# Design review of an antibody Fv against Sporosarcina FliS

This site on the flagellar protein FliS from Sporosarcina is mostly helical and rich in carboxylates, with basic and nonpolar side chains scattered among them. A binder must cover it while compensating for the water it displaces from charged groups. All structures and mutation effects here are inferred from computational predictions, not measured.

Target: MDVKKAAERYQQTNYATLSTIEYVLLLLNECLRYVDIAETAIRTEHKEELYEYISKTQHLLFELMAATNTQLEEGKRLSSFYAYLNQCLVGVRLNKEPEILEMVTQHFVDLIESWEVAKQKGRIEKYTTPWI

Starting Fv: VH: EVQLQESGPSLVKPSQTLSLTCSVTGDSRRRNRWSWIRKFPGNKLEYMGYISSAGITGYHPSLKSRISITRDTSKNQHYLQLSSVTTEDTATYYCANRNLDYWGEGTLVTVSA VL: DIVLTQSPATLSVTPGDSVSLSCRASQSVIIDLHWYQQKSHESPRLLIKYAKFLLSGIPSRFSGSGSGTDFTLSINSVETEDFGMYFCQQSDDLIVTFGGGTKLEIK

Here is the predicted structure of the unmutated complex.
Amino acid sequence: MDVKKAAERYQQTNYATLSTIEYVLLLLNECLRYVDIAETAIRTEHKEELYEYISKTQHLLFELMAATNTQLEEGKRLSSFYAYLNQCLVGVRLNKEPEILEMVTQHFVDLIESWEVAKQKGRIEKYTTPWI
Amino acid sequence: EVQLQESGPSLVKPSQTLSLTCSVTGDSRRRNRWSWIRKFPGNKLEYMGYISSAGITGYHPSLKSRISITRDTSKNQHYLQLSSVTTEDTATYYCANRNLDYWGEGTLVTVSA
Amino acid sequence: DIVLTQSPATLSVTPGDSVSLSCRASQSVIIDLHWYQQKSHESPRLLIKYAKFLLSGIPSRFSGSGSGTDFTLSINSVETEDFGMYFCQQSDDLIVTFGGGTKLEIK
Repeated sequence: MDVKKAAERYQQTNYATLSTIEYVLLLLNECLRYVDIAETAIRTEHKEELYEYISKTQHLLFELMAATNTQLEEGKRLSSFYAYLNQCLVGVRLNKEPEILEMVTQHFVDLIESWEVAKQKGRIEKYTTPWI
Repeated sequence: EVQLQESGPSLVKPSQTLSLTCSVTGDSRRRNRWSWIRKFPGNKLEYMGYISSAGITGYHPSLKSRISITRDTSKNQHYLQLSSVTTEDTATYYCANRNLDYWGEGTLVTVSA
Repeated sequence: DIVLTQSPATLSVTPGDSVSLSCRASQSVIIDLHWYQQKSHESPRLLIKYAKFLLSGIPSRFSGSGSGTDFTLSINSVETEDFGMYFCQQSDDLIVTFGGGTKLEIK
């Protein structure tokens, strides 16, 4: 099961509101920005900035986990995925492997697109039917 | 290496619809947001909008009523349509990737009677 | 919209001079500010990402600095291939904006 499907199932079972979707998107977009900065830093050999932006990304991952309802099985799976991404970032901090950052970037892109679809559906259903 | 190429008519009459195609080669990833940018006479750059891999679009507010960006994933192509053009839409049109680090060569479109 | 104001509009210099180009944002973009070069009949070329990270293949005479609202692109000892247009760009939100550009031309 890919990350998009895991996020979609969580959104459906958690009955995510538009304001909740917008908050998650805010955090995910910041994650994507910070990982792009970190990737740029690793490619331009700026170690101090690499560590700084890895740490900033990890902080946001913990915020995402805190915002995830783990009383739901799909919430537990989504939270475990955020923890997995955090573990990948620990690996980057230790081994400076840019291909891991590329993989993490792709995961954040996929998550953002899932929540963007949910936002678009929420806007439509706000005026017609309840969000599900 | 990603390569982008714009194509379409170089001359469009006022009130018509400007239609351009962006063809992408060398991209093996699906994490892309594809953008359209134009440069007016006088070197002013304007970001027009984007389309994501999931088909989500975002448009510059000044163009929102006139712009449409679409895609054909099987052809690796994205399309720009700008309706009801005027001479003020004369510009060089570029397509680019999400991070704006890969740009097409650009195509000059002149809007003239 | 975030407005990026570049100054000067035109900078006339002799090869070997050192120059600084300014970009000011109407509100803070933190470090989400990038620099492009565009020569005649070419597409824009990214020089510097995130205010200060000089990309691979770009000469070391180029550097960037700043954060928040005030940003500078510096060129130490301008070379003849450096003449052209320079743009700053921000993408703090889904809306991308560009500065009006600085033309670097031979005196």

Numbering is sequential along each chain, not by an antibody scheme. Binder residues are marked heavy-chain or light-chain, and all others belong to FliS. Each design modifies the parent, the best design so far.

1. Heavy-chain R31→K + S52→F + A54→K changes an arginine lying against V109, a serine grazing E113 and an alanine resting on E113. Following these mutations, the complex is predicted to be more stable, and this becomes the parent. The phenylalanine covers V109, I112 and E113, while heavy-chain K54 pairs with E8 and hydrogen-bonds to E113. Heavy-chain K31 finds no lasting partner. Nonpolar burial and charge pairing may both contribute.

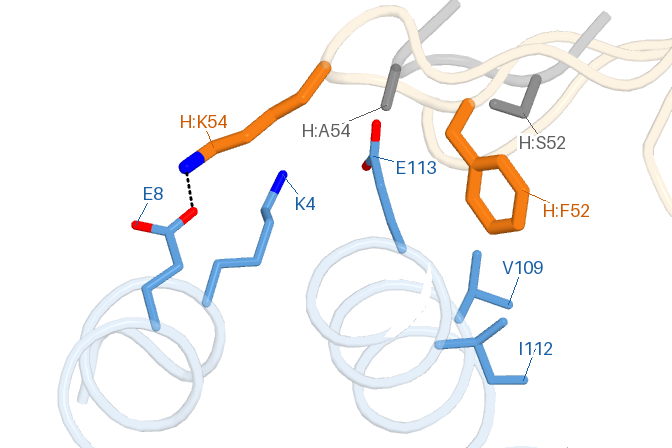
Heavy-chain S52→F + A54→K (old side chains gray, new orange) with target K4, E8, V109, I112 and E113 (blue). Each close-up shows one of several predicted models, with close polar atoms joined by dashes; the discussion ignores those that don't recur across predictions.

2. Heavy-chain R98→Y + light-chain S56→V replaces an arginine that touches L32 and pairs with D36, and a serine without steady contact. Given these mutations, binding is expected to be diminished. Tyrosine keeps L32 and valine only brushes R43, so the lost D36 salt bridge is the likely cost.

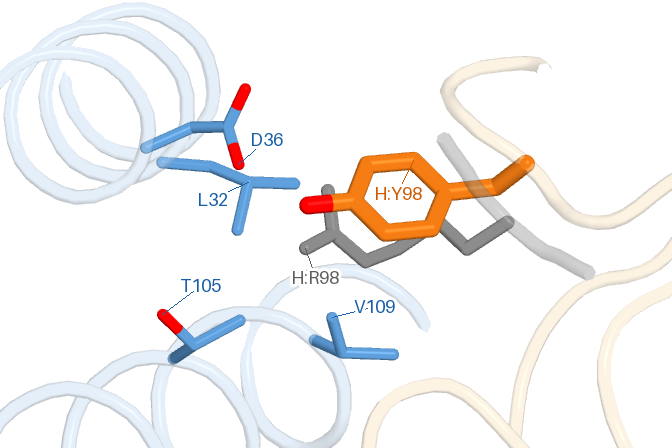
Heavy-chain R98→Y with target L32, D36, T105 and V109.

3. Heavy-chain N32→D + S53→D alters an asparagine against Q106 and V109, and a serine hydrogen-bonded to K4 and E113. The short version: likely no change in binding, so the parent stays. Both aspartates largely disengage, but heavy-chain K31 gains a salt bridge to D110, perhaps offsetting the losses.

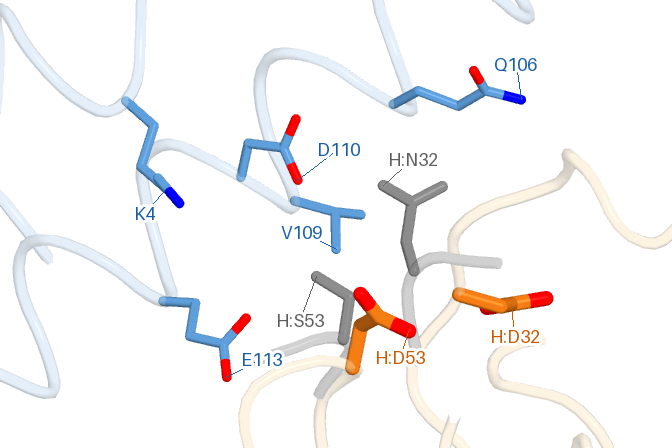
Heavy-chain N32→D + S53→D with target K4, Q106, V109, D110 and E113.

4. Heavy-chain R30→K + light-chain D32→W changes an arginine paired with E102 near R43, and an aspartate against R33. Placed in the parent, the pair seems strongly unfavorable to predicted binding. Lysine retains E102, and tryptophan spreads over R33, Y34 and I37. The added surface may not repay removing a negative charge beside R33, though the lysine could share the blame.

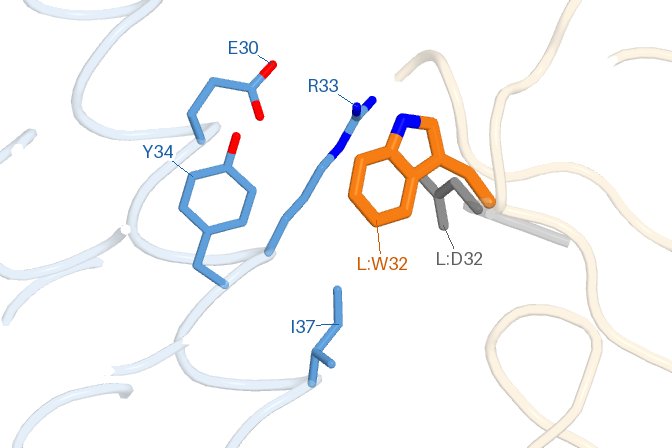
Light-chain D32→W with target E30, R33, Y34 and I37.

5. Light-chain D32→Y + F53→V replaces that same aspartate and a ring lying across T40, H46 and E49. In the prediction, this variant performs far worse than the parent. Tyrosine touches R33 and hydrogen-bonds to E30, while valine reaches only T40 and T44. Uncovering H46 and E49 and removing the charge beside R33 are both plausible costs.

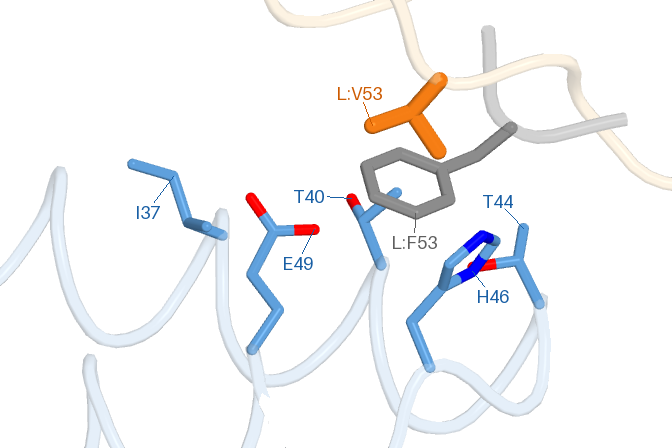
Light-chain F53→V with target T40, T44, H46 and E49.

6. Heavy-chain F52→N + light-chain L54→F exchanges the ring on V109, I112 and E113, and a leucine skimming T44. This variant is predicted to be a much weaker binder. The Fv sits differently, with asparagine touching only E113 and the new phenylalanine disengaged. A small polar amide probably cannot replace a ring on this nonpolar patch.

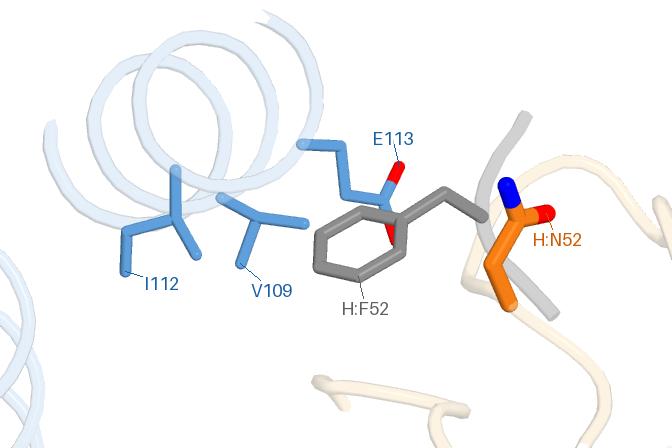
Heavy-chain F52→N with target V109, I112 and E113.

7. Heavy-chain R30→Y + heavy-chain T57→G + light-chain L54→F changes the arginine paired with E102 and residues grazing Q120 and T44, respectively. Following these mutations, the modelled complex is far less stable. Tyrosine hydrogen-bonds to E39, and the other two positions remain marginal. Losing the E102 salt bridge may matter, and glycine may also loosen its loop.

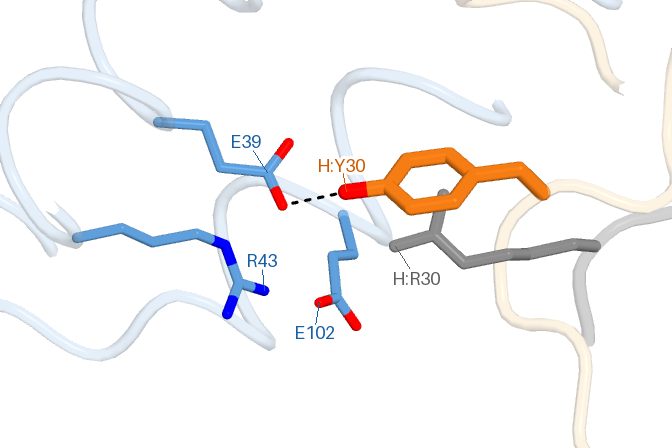
Heavy-chain R30→Y with target E39, R43 and E102.

8. Heavy-chain F52→W + K54→Y alters the ring on V109, I112 and E113, and the lysine contacting K4, E8 and E113. Given this pair, diminished binding is expected. Tryptophan covers the same residues, but tyrosine loses the E8 salt bridge, and backbone hydrogen bonds from heavy-chain positions 54 and 55 to E113 disappear. Two bulkier residues may unseat the loop.

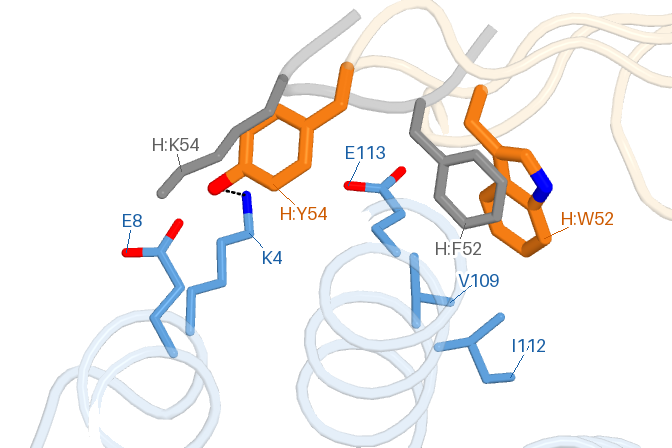
Heavy-chain F52→W + K54→Y with target K4, E8, V109, I112 and E113.

9. Heavy-chain R29→I + F52→R replaces an arginine with a backbone hydrogen bond to Q106, and the same ring. The short version: likely much worse binding. Isoleucine holds no steady contact, the new arginine touches only E113, and heavy-chain R30 loses E102. As in design 6, uncovering V109 and I112 is a probable cost.

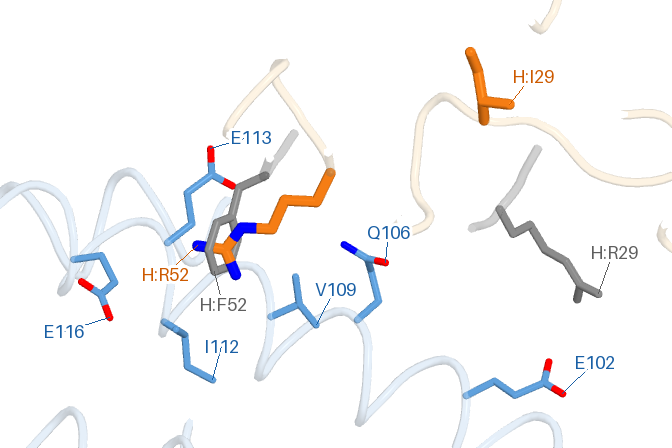
Heavy-chain R29→I + F52→R with target E102, Q106, V109, I112 and E113.

10. Light-chain Y50→V + F53→I + L54→A changes a tyrosine hydrogen-bonded to D36 and touching I37, the ring over T40, H46 and E49, and the leucine near T44. Together they seem highly unfavorable to predicted binding. The Fv cannot be placed reliably, so no contacts explain the result. Removing two aromatic rings at once is a possible cause.

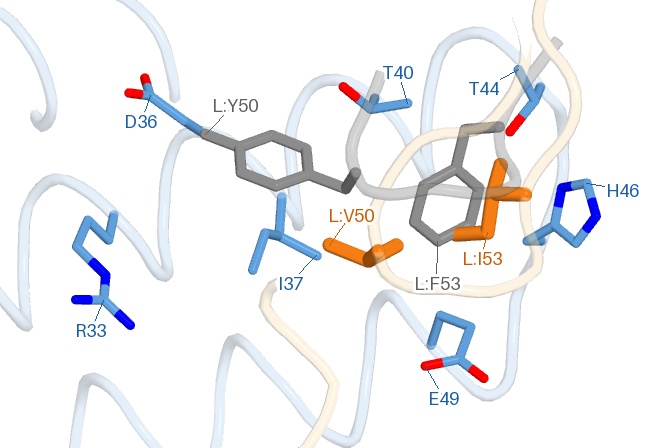
Light-chain Y50→V + F53→I with target D36, I37, T40, H46 and E49.

11. Heavy-chain G55→V + T57→D + R98→E alters a glycine hydrogen-bonded to E113, the threonine grazing Q120 and the arginine on L32 and D36. This variant is computed to perform worse than the parent. The Fv shifts, valine meets E113 and V117, and neither new acid engages. Charge reversal near D36 probably turns attraction into repulsion.

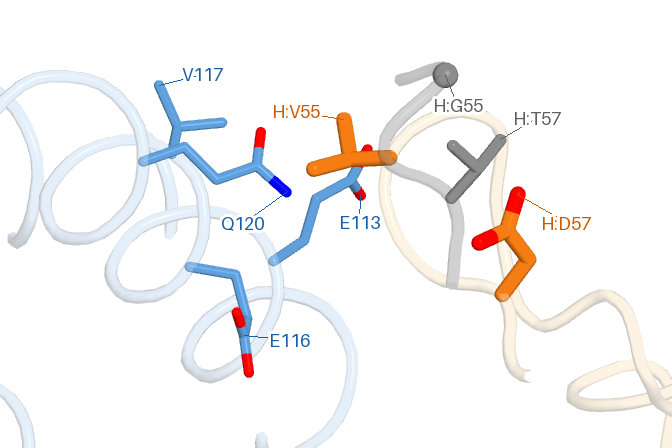
Heavy-chain G55→V + T57→D with target E113, E116, V117 and Q120.

12. Heavy-chain I56→A + light-chain I30→D replaces one isoleucine against E113 and V117 and another with no steady partner. This variant is a stronger predicted binder and becomes the parent. Alanine gives up V117 but keeps the backbone hydrogen bond to E113, while aspartate forms a salt bridge with R33. That pairing plausibly explains the gain, although neither mutation is tested alone.

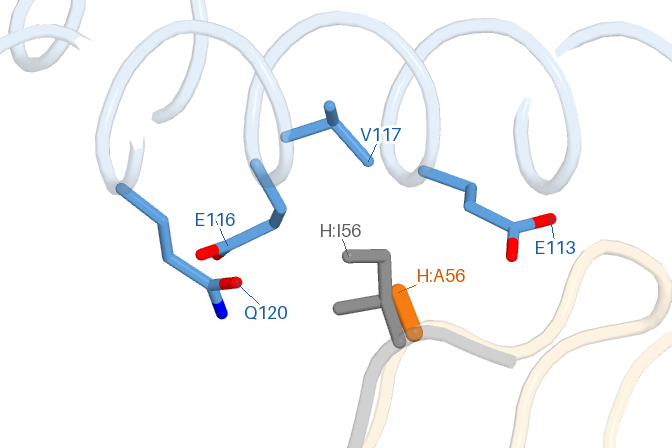
Heavy-chain I56→A with target E113, E116, V117 and Q120.

13. Heavy-chain N99→L + light-chain D92→R changes an asparagine brushing D36 and an aspartate without lasting contact. Following these mutations, the complex is predicted to be more stable, and both carry forward. Leucine remains peripheral, while arginine pairs with E30 and lies against R33 despite their like charges. Heavy-chain N32 also gains a hydrogen bond to the Q106 backbone. These additions may outweigh the repulsion.

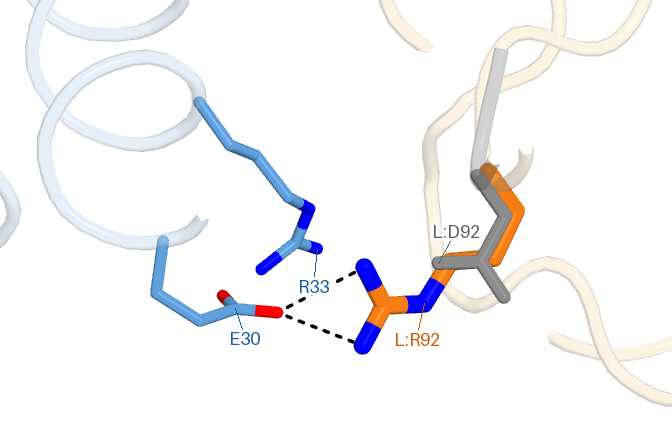
Light-chain D92→R with target E30 and R33.

14. Light-chain D30→S + D32→E + L55→F alters two aspartates now paired with R33, and a leucine skimming T40 and T44. Given these mutations, binding is expected to be essentially unaltered, and the parent stays. Glutamate retains R33, serine grazes Y53, phenylalanine disengages and light-chain R92 loses E30. One acid may suffice for R33, but the contacts do not fully explain why losing two salt bridges is tolerated.

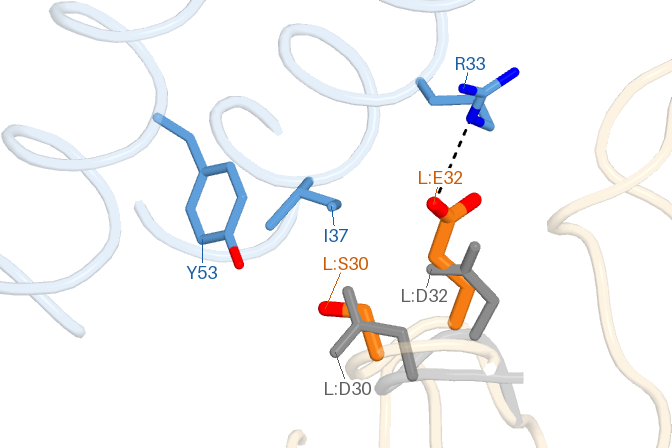
Light-chain D30→S + D32→E with target R33, I37 and Y53.

15. Heavy-chain K54→N + light-chain Y50→Q replaces a lysine now engaging just E113, and the tyrosine across D36, I37 and T40. The short version: likely far worse binding. Glutamine keeps I37 and hydrogen-bonds to T40 but leaves D36. Asparagine still touches E113, yet heavy-chain positions 54 to 56 all lose their backbone hydrogen bonds to it. Either disruption could account for the decline.

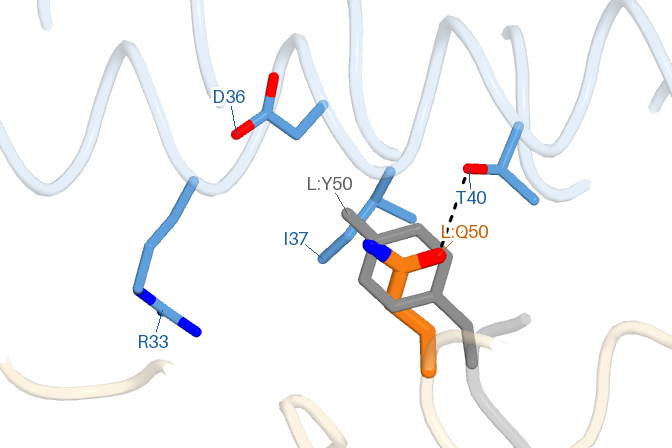
Light-chain Y50→Q with target R33, D36, I37 and T40.

16. Heavy-chain R98→K + light-chain Y50→W changes the arginine on L32, V109 and D36, and the same tyrosine. This variant is predicted to be a weaker binder. Tryptophan adds contact with R33 and a hydrogen bond to T40, but lysine finds no steady partner. Positive charge alone may not replace arginine's reach and broad guanidinium group, though the larger ring could also contribute.

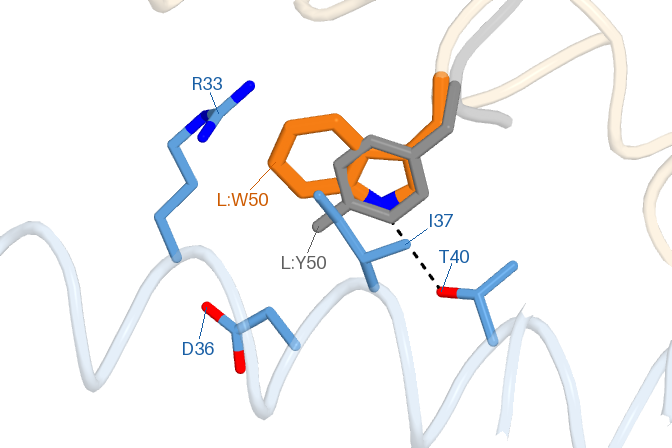
Light-chain Y50→W with target R33, D36, I37 and T40.

Design 13 is the best overall, with a confidently modelled interface and far better predicted binding than the start. It carries heavy-chain R31→K + S52→F + A54→K + I56→A + N99→L and light-chain I30→D + D92→R.

Final Fv: VH: EVQLQESGPSLVKPSQTLSLTCSVTGDSRRKNRWSWIRKFPGNKLEYMGYIFSKGATGYHPSLKSRISITRDTSKNQHYLQLSSVTTEDTATYYCANRLLDYWGEGTLVTVSA VL: DIVLTQSPATLSVTPGDSVSLSCRASQSVDIDLHWYQQKSHESPRLLIKYAKFLLSGIPSRFSGSGSGTDFTLSINSVETEDFGMYFCQQSRDLIVTFGGGTKLEIK

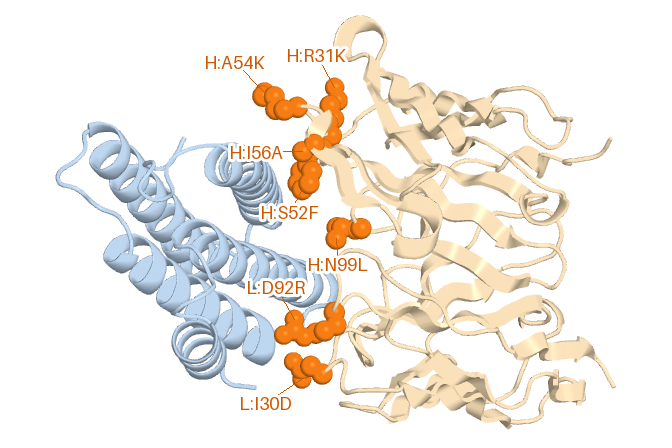
The final complex, with FliS pale blue, the Fv pale orange and side chains that differ from the start as orange spheres.

The predictions favor aromatic contacts surrounded by locally matched charges, although every design combines mutations, so individual roles remain inferences. The preferred rings are heavy-chain F52 on V109 and I112, light-chain Y50 across D36, I37 and T40, and light-chain F53 over T40, H46 and E49.

Arginine appears to suit the acidic patches: heavy-chain R98 at D36, heavy-chain R29 and R30 around E102, and, less certainly, light-chain R92 at E30. Target R33 favors a nearby carboxylate, with aspartate or glutamate at light-chain position 32 and possibly a second acid at light-chain position 30. Heavy-chain positions 54 to 56 are best kept in a shape that preserves their backbone hydrogen bonds to E113.

The predictions disfavor replacing the three rings with aliphatic or polar side chains, substituting heavy-chain R30 or R98, and putting an aromatic residue at light-chain position 32. No design that introduces tryptophan improves predicted binding, even where it touches more of FliS.